The binder covers a largely hydrophobic surface of the target, a DUF4833 domain-containing protein, made up of a short helical stretch, neighbouring strands and a loop bearing aromatic side chains. It is a 63-residue minibinder with three helices. All structures and binding outcomes here are computational estimates, and none has been measured.

Target sequence: MPPTFSMPTKSLLFIVLTFALFATPVWAQTKDPSPINFPTPKNVDNMLFYLQRDPNTNTLIYALNLKENGNIDASSPIQVYWIRYGEQGQKKDLGYIQRKFAYGIDTKALGGDKYEFRFVSHKKLPFYLQRTHDNSYHASVTINNHTIKVNRLFVRIQGGSFWLPNVKYAEIEGIDEATGKPIVERVSVK

Starting binder sequence: MDKKEVLKKLEEAIDKLKKRKDAKSHDTKKLIKRIREMMKYIKENDDEDLAEDVLEVIQFFFL

A model of the two together, with the target as the first chain:
Amino acid sequence: MPPTFSMPTKSLLFIVLTFALFATPVWAQTKDPSPINFPTPKNVDNMLFYLQRDPNTNTLIYALNLKENGNIDASSPIQVYWIRYGEQGQKKDLGYIQRKFAYGIDTKALGGDKYEFRFVSHKKLPFYLQRTHDNSYHASVTINNHTIKVNRLFVRIQGGSFWLPNVKYAEIEGIDEATGKPIVERVSVK
Amino acid sequence: MDKKEVLKKLEEAIDKLKKRKDAKSHDTKKLIKRIREMMKYIKENDDEDLAEDVLEVIQFFFL
């Protein structure tokens, strides 16, 4: 008696297994559509990185502050300003409260065109500004033993109230210096 | 929202923080201190739109 009976069973099992595999991943991935589509700044002069805070599409630019002679301004090597993507996309200065209490940075010269900087809102985490051999500057930070060339900071807000929001996490996105590959690290911000 | 209302909301936020189970934690005490420092600046300065600038800060302030 030939085992012809098992061939149709194998074919049916393959078809069912294929549908189950495709259906299961799709269900797990499609719980919610993508949230707000945050803009990526483009053609921003001397940009080191940018900062966005959920759900606000207005974006903080952290850029080299160069003197007219093209040298870094050692007294204030990084400038910070808005691009107001949630409005007309205009450049806007930070107010004093915004600079002093949230988005400003403190810098410390380390010599040799190197600087340490820290956010006024999160002074526990040092960042570094340094010049590379190609005469460009990069911002870097070390998180979980990964040194990251920083491109983006993102603050996720989920829950809480307007005056006491719940920060869910912060993300540092960039390039892993050891591998040259993209990396995203989430950090506790409390 | 005017300056007076912003200061009232910030005082209410401090009062809520003081009533939390973690009110004596280092992080909660630090947050209260930072809110008080910001309120002091707001009280001492009479710039237009200063209170509206706080609305851009409040959520990041807790980092």

In the starting model, binder helix 1 lies against the target's loop residues W163 and L164, and helix 2 covers target Y96, I97 and F101. Helix 3 contacts both patches and the strands. Each variant is built on the running best and compared with it. All mutations are in the binder.

## Variant 1: M1F, M38F, F62L

With M1F, M38F and F62L together, predicted affinity falls. The binder's N-terminal residue loses its steady contact with target W163, while F38 in helix 2 still meets target I97 and F101. In helix 3, the smaller L62 keeps target V167 but trades L164 and P165 for S121. The pose also shifts, and no single mutation can be blamed. The starting design remains the running best.

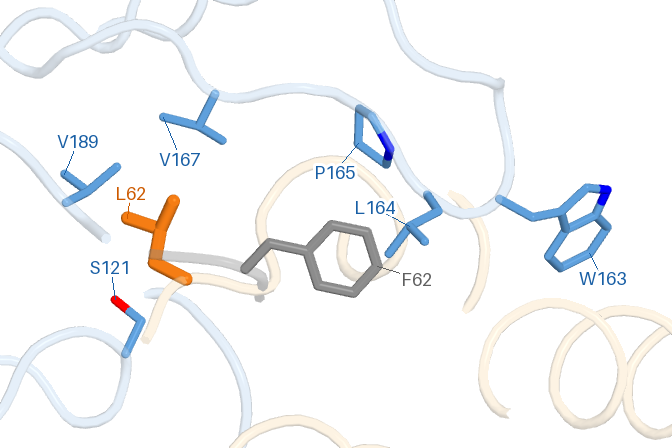
F62L, with the old side chain in gray, the new one in orange and target residues including S121, L164, P165 and V167 in blue. Only one of the repeated predictions is pictured each time, with dashes for its possible hydrogen bonds; the text goes by what most predictions agree on, which may be fewer bonds.

## Variant 2: A13T

A13T, in helix 1, has a positive predicted effect. The alanine only grazes target W163 and L164, whereas threonine hydrogen-bonds to the backbone of W163. A small side chain with a hydroxyl plausibly suits the edge of a loop, where backbone groups are exposed. This variant becomes the running best.

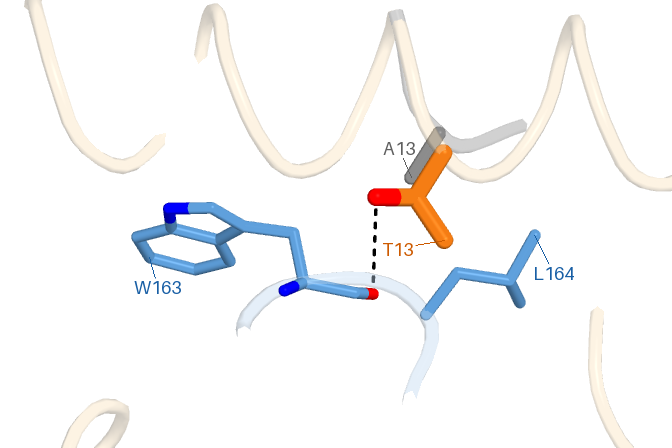
A13T beside target W163 and L164.

## Variant 3: F62W

Predicted affinity falls with F62W. Phenylalanine rests on target L164, P165 and V167, but tryptophan sits against H122, A170 and V189 instead, and binder T13 loses its hydrogen bond. The larger ring may not fit the original site. Both substitutions tried here give up target L164 and P165, and F62 stays.

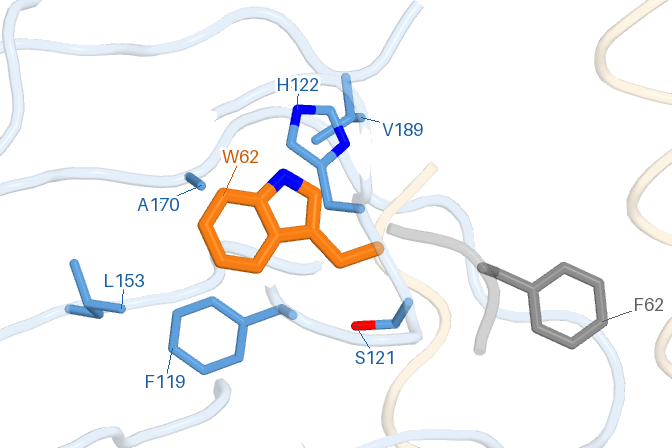
F62W near target H122, A170 and V189, with the old binder laid onto the new pose.

## Variant 4: K9M

K9M, in helix 1, makes predicted affinity fall sharply. Lysine and methionine both lie against target W163, though binder T13 loses its hydrogen bond and binder K16 leaves target L164. Lysine's positive charge may interact favorably with the tryptophan ring, but the contacts do not explain so large a drop. K9 is retained.

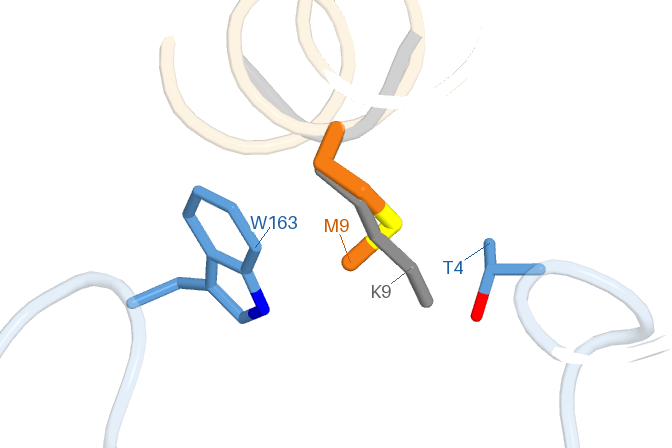
K9M with target T4 and W163, the old binder laid onto the new pose.

## Variant 5: I58A

The predicted effect of I58A is negative. From helix 3, isoleucine presses against target W163 and P165, while alanine merely brushes R53 and P165. Shortening the side chain probably leaves a gap beside the hydrophobic loop, and a new salt bridge from binder D27 to target K124 does not make up for it. The mutation is dropped.

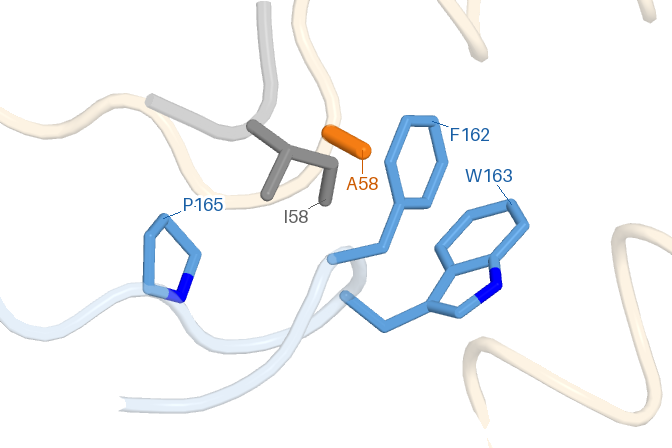
I58A near target F162, W163 and P165.

## Variant 6: Y41E

With Y41E in helix 2, predicted affinity rises. Tyrosine lies across target Y96, I97 and F101. Glutamate keeps the F101 contact, hydrogen-bonds to Y96 and forms a salt bridge with target K100. An acid seems well matched to this rim of the hydrophobic patch, where a lysine and a hydroxyl are within reach. The running best now carries A13T and Y41E.

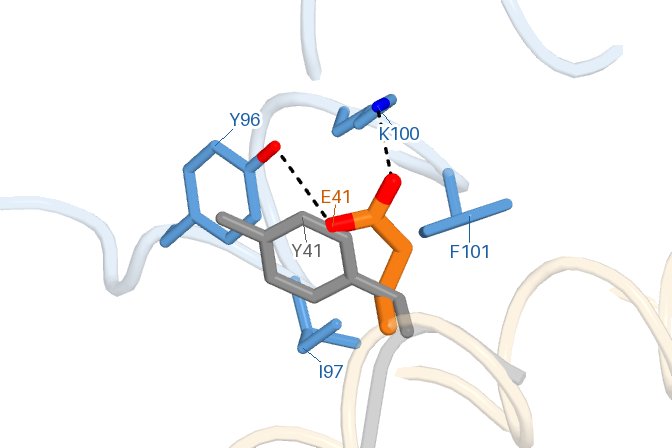
Y41E facing target Y96, I97, K100 and F101.

## Variant 7: L55F

L55F, in helix 3, has a negative predicted effect. Both side chains contact target F162 and W163, so the ring gains no new partner, and binder V6 loses touch with W163. The extra bulk may disturb how helix 1 meets the loop, though the evidence is thin. The running best is unchanged.

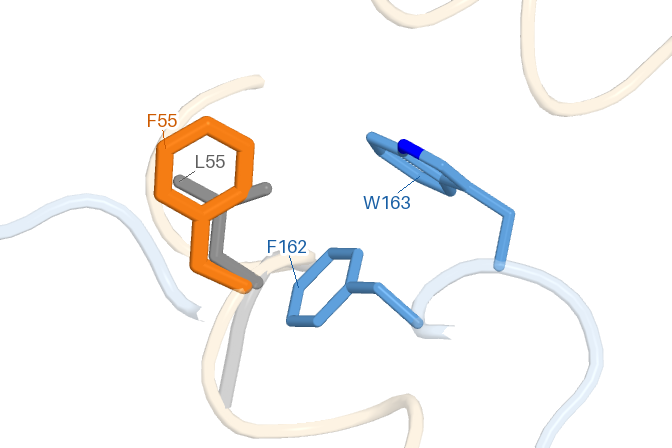
L55F against target F162 and W163.

## Variant 8: E37D, L50D, Q59P

Combining E37D, L50D and Q59P, the predicted effect is negative. D37 in helix 2 still touches target F101. In helix 3, D50 loses target Y96 and puts a charge beside hydrophobic I97, while P59 keeps target I157 but loses R53. Proline also lacks the backbone NH that a helix needs for hydrogen bonding. Burying a charge or straining the helix could each be costly, but this variant cannot separate them. None of the mutations is kept.

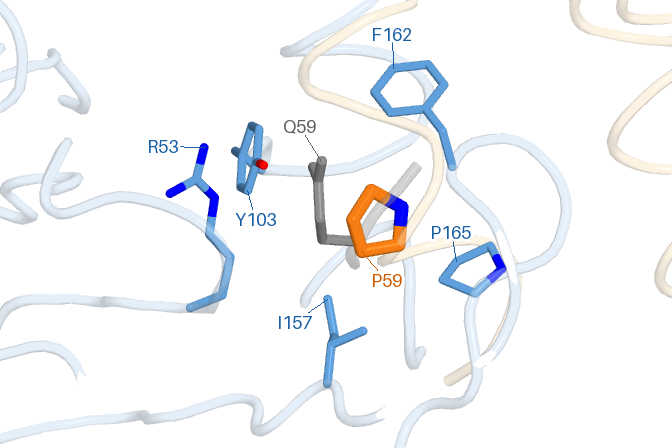
Q59P near target R53, I157 and F162.

## Variant 9: M38L

Predicted affinity falls when M38L is made in helix 2. Leucine contacts the same target residues as methionine, I97 and F101, although neighbouring binder E37 loses F101. The unbranched, flexible methionine may follow this surface more closely, but the contacts alone say little. M38 stays.

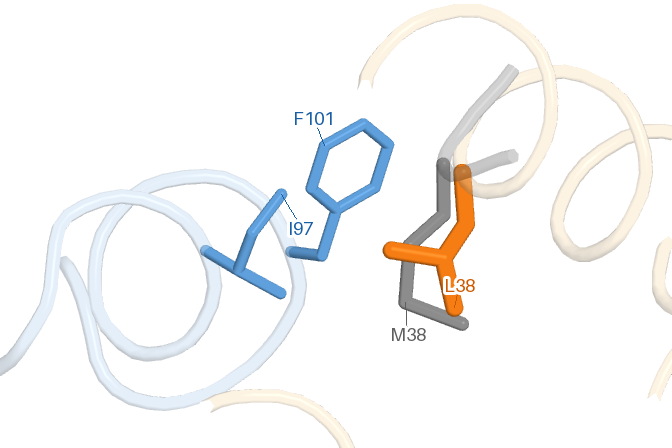
M38L against target I97 and F101.

## Variant 10: F60Y

F60Y, in helix 3, leaves predicted affinity about the same. Tyrosine occupies much the same pocket as phenylalanine, among target L51, A102, Y103, S121, H122 and V155, but lacks the F119 contact and the backbone hydrogen bond to H122. Elsewhere, binder D53 gains a hydrogen bond to target Q98. The hydroxyl appears to be tolerated without adding anything, and F60Y is not carried forward.

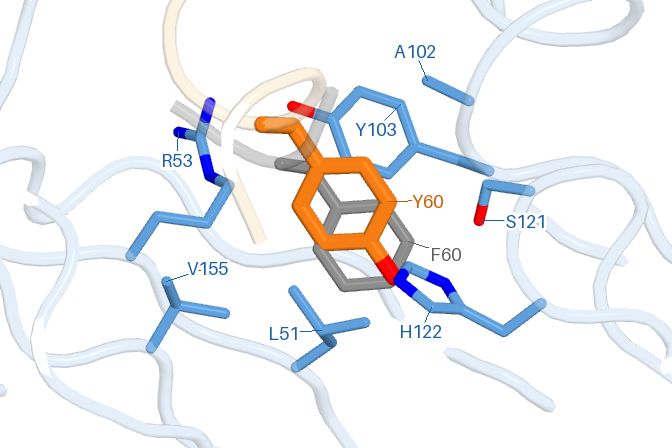
F60Y among target L51, A102, Y103, H122 and V155.

## Variant 11: L55F, E56S, F60M

When L55F, E56S and F60M are made together in helix 3, predicted affinity rises. F55 touches target F162 but not W163. S56 gives up glutamate's salt bridges to target R53 and R84, keeps the backbone hydrogen bond to Y103 and adds a hydrogen bond to Q98. M60 covers less of the pocket than phenylalanine but holds target A102, Y103 and H122. Binder D49 also gains a salt bridge to target K92.

Slimmer side chains at binder positions 56 and 60 may let the helix settle differently. L55F alone has a negative predicted effect, so the gain probably comes from the other mutations or from the combination. All three join the running best.

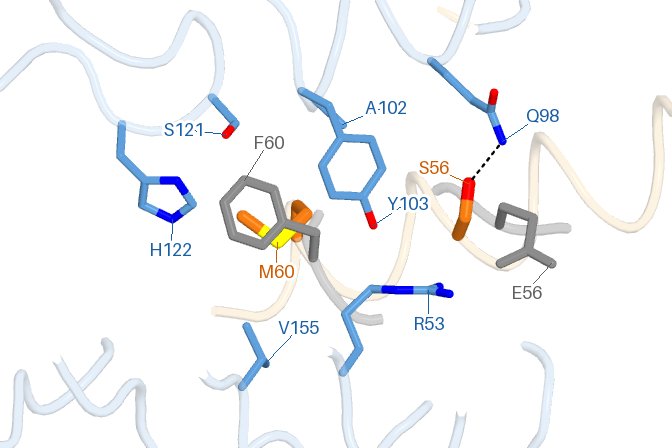
F60M and E56S near target R53, Q98, A102, Y103 and H122.

## Variant 12: E41Y

The reversal E41Y makes no real difference to predicted affinity. Tyrosine loses the hydrogen bond to target Y96 and the salt bridge to K100, but lies against both residues as well as I97 and F101. Ring packing apparently substitutes for the polar contacts here, which suggests that glutamate's earlier advantage depends on the rest of the interface. E41 stays.

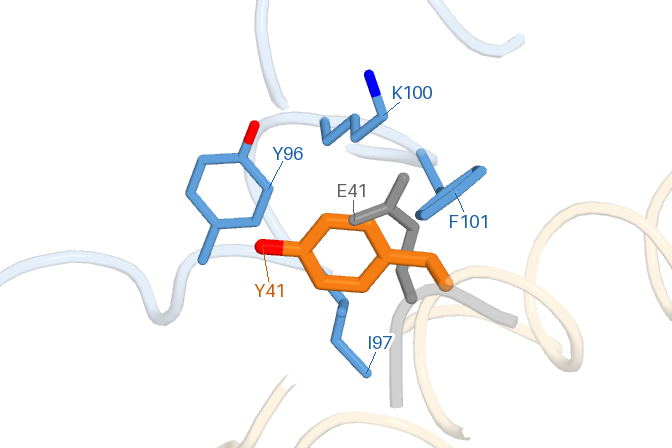
E41Y beside target Y96, I97, K100 and F101.

## Variant 13: K19A

For K19A, in helix 1, the predicted effect is neutral. Neither lysine nor alanine makes a lasting contact with the target, and both suit a helix, so little appears to be at stake. The running best keeps K19.

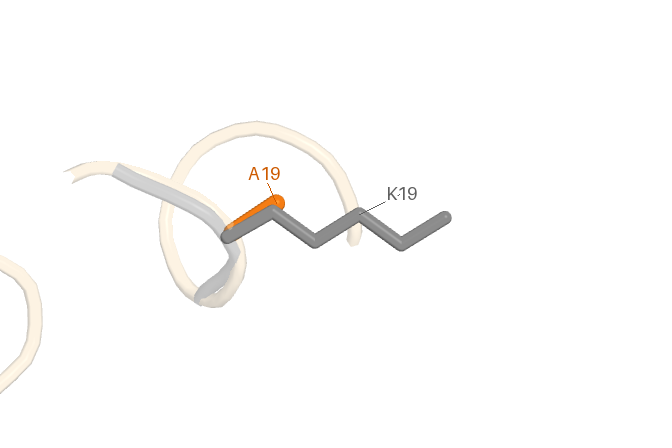
K19A, with the old binder laid onto the new pose and no target residue close enough to draw.

## Variant 14: R34K, E41Y, M60F

R34K, E41Y and M60F together have a strongly negative predicted effect. K34 in helix 2 keeps arginine's hydrogen bond to the backbone of target S121 but no longer packs against that residue. Y41 loses the salt bridge to target K100. F60 reaches target L51, F119 and V155 again, while binder S56 loses its packing on target Y103.

Since E41Y alone is neutral in this background, the loss likely involves R34K, M60F or the combination. Broader contact at binder position 60 is evidently no guarantee of higher predicted affinity. The variant is set aside.

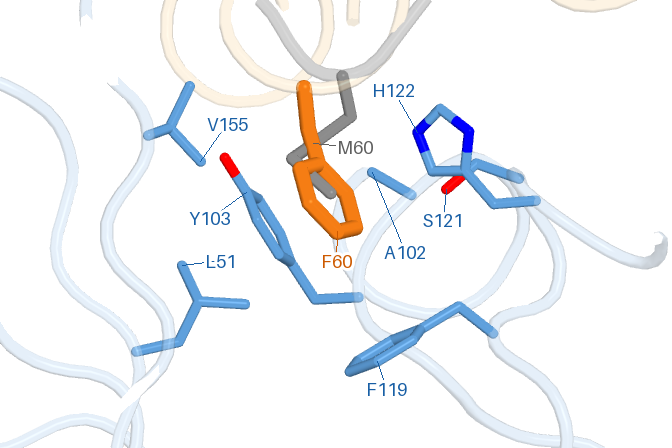
M60F among target L51, Y103, F119, H122 and V155.

## Variant 15: D27S

Predicted affinity holds steady with D27S, in helix 2. Aspartate only skims target K190 and serine has no steady target contact, so the charge seems to contribute little. The mutation is not adopted.

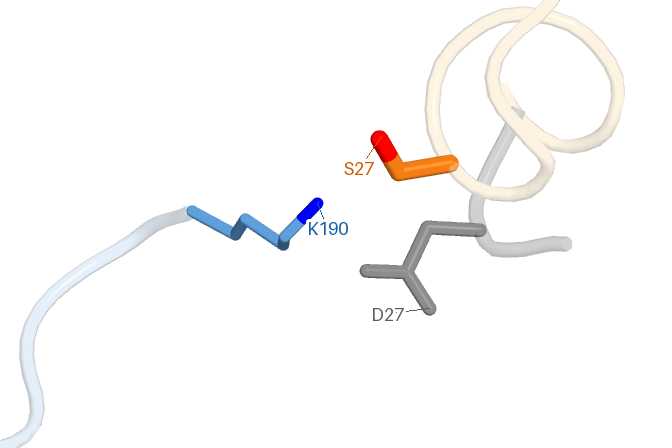
D27S near target K190.

## The overall best

Variant 11 is the overall best, carrying A13T, Y41E, L55F, E56S and F60M. Its predicted affinity is far above that of the starting design, and its interface is modelled with confidence.

Final binder sequence: MDKKEVLKKLEETIDKLKKRKDAKSHDTKKLIKRIREMMKEIKENDDEDLAEDVFSVIQMFFL

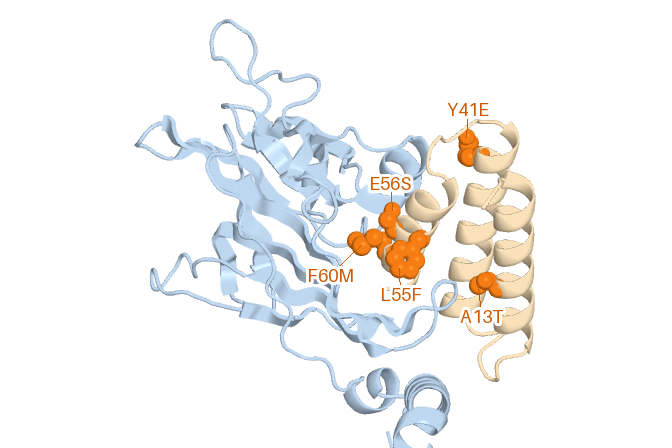
The final complex, with the target in pale blue, the binder in pale orange and the side chains that differ from the start as orange spheres.

## What this target wants

At the target's W163–P165 loop, the predictions favor close hydrophobic packing from binder I58 and F62, along with lysine at position 9. Threonine is preferred to alanine at binder position 13, although in the final model it rests on target L164 without the earlier hydrogen bond.

At the target's helical patch, they favor methionine at binder position 38, against F101. Position 41 takes glutamate, which pairs with target K100, though tyrosine does about as well in the final background. Binder S56 and M60, near target Q98, Y103 and H122, are favored as a set with F55, and R34 is best left beside target S121. Binder positions 19 and 27 appear tolerant.

The predictions argue against shrinking binder I58, enlarging F62, or replacing K9 with methionine or M38 with leucine. More tentatively, they discourage proline in helix 3 and an acid at binder position 50, next to target I97.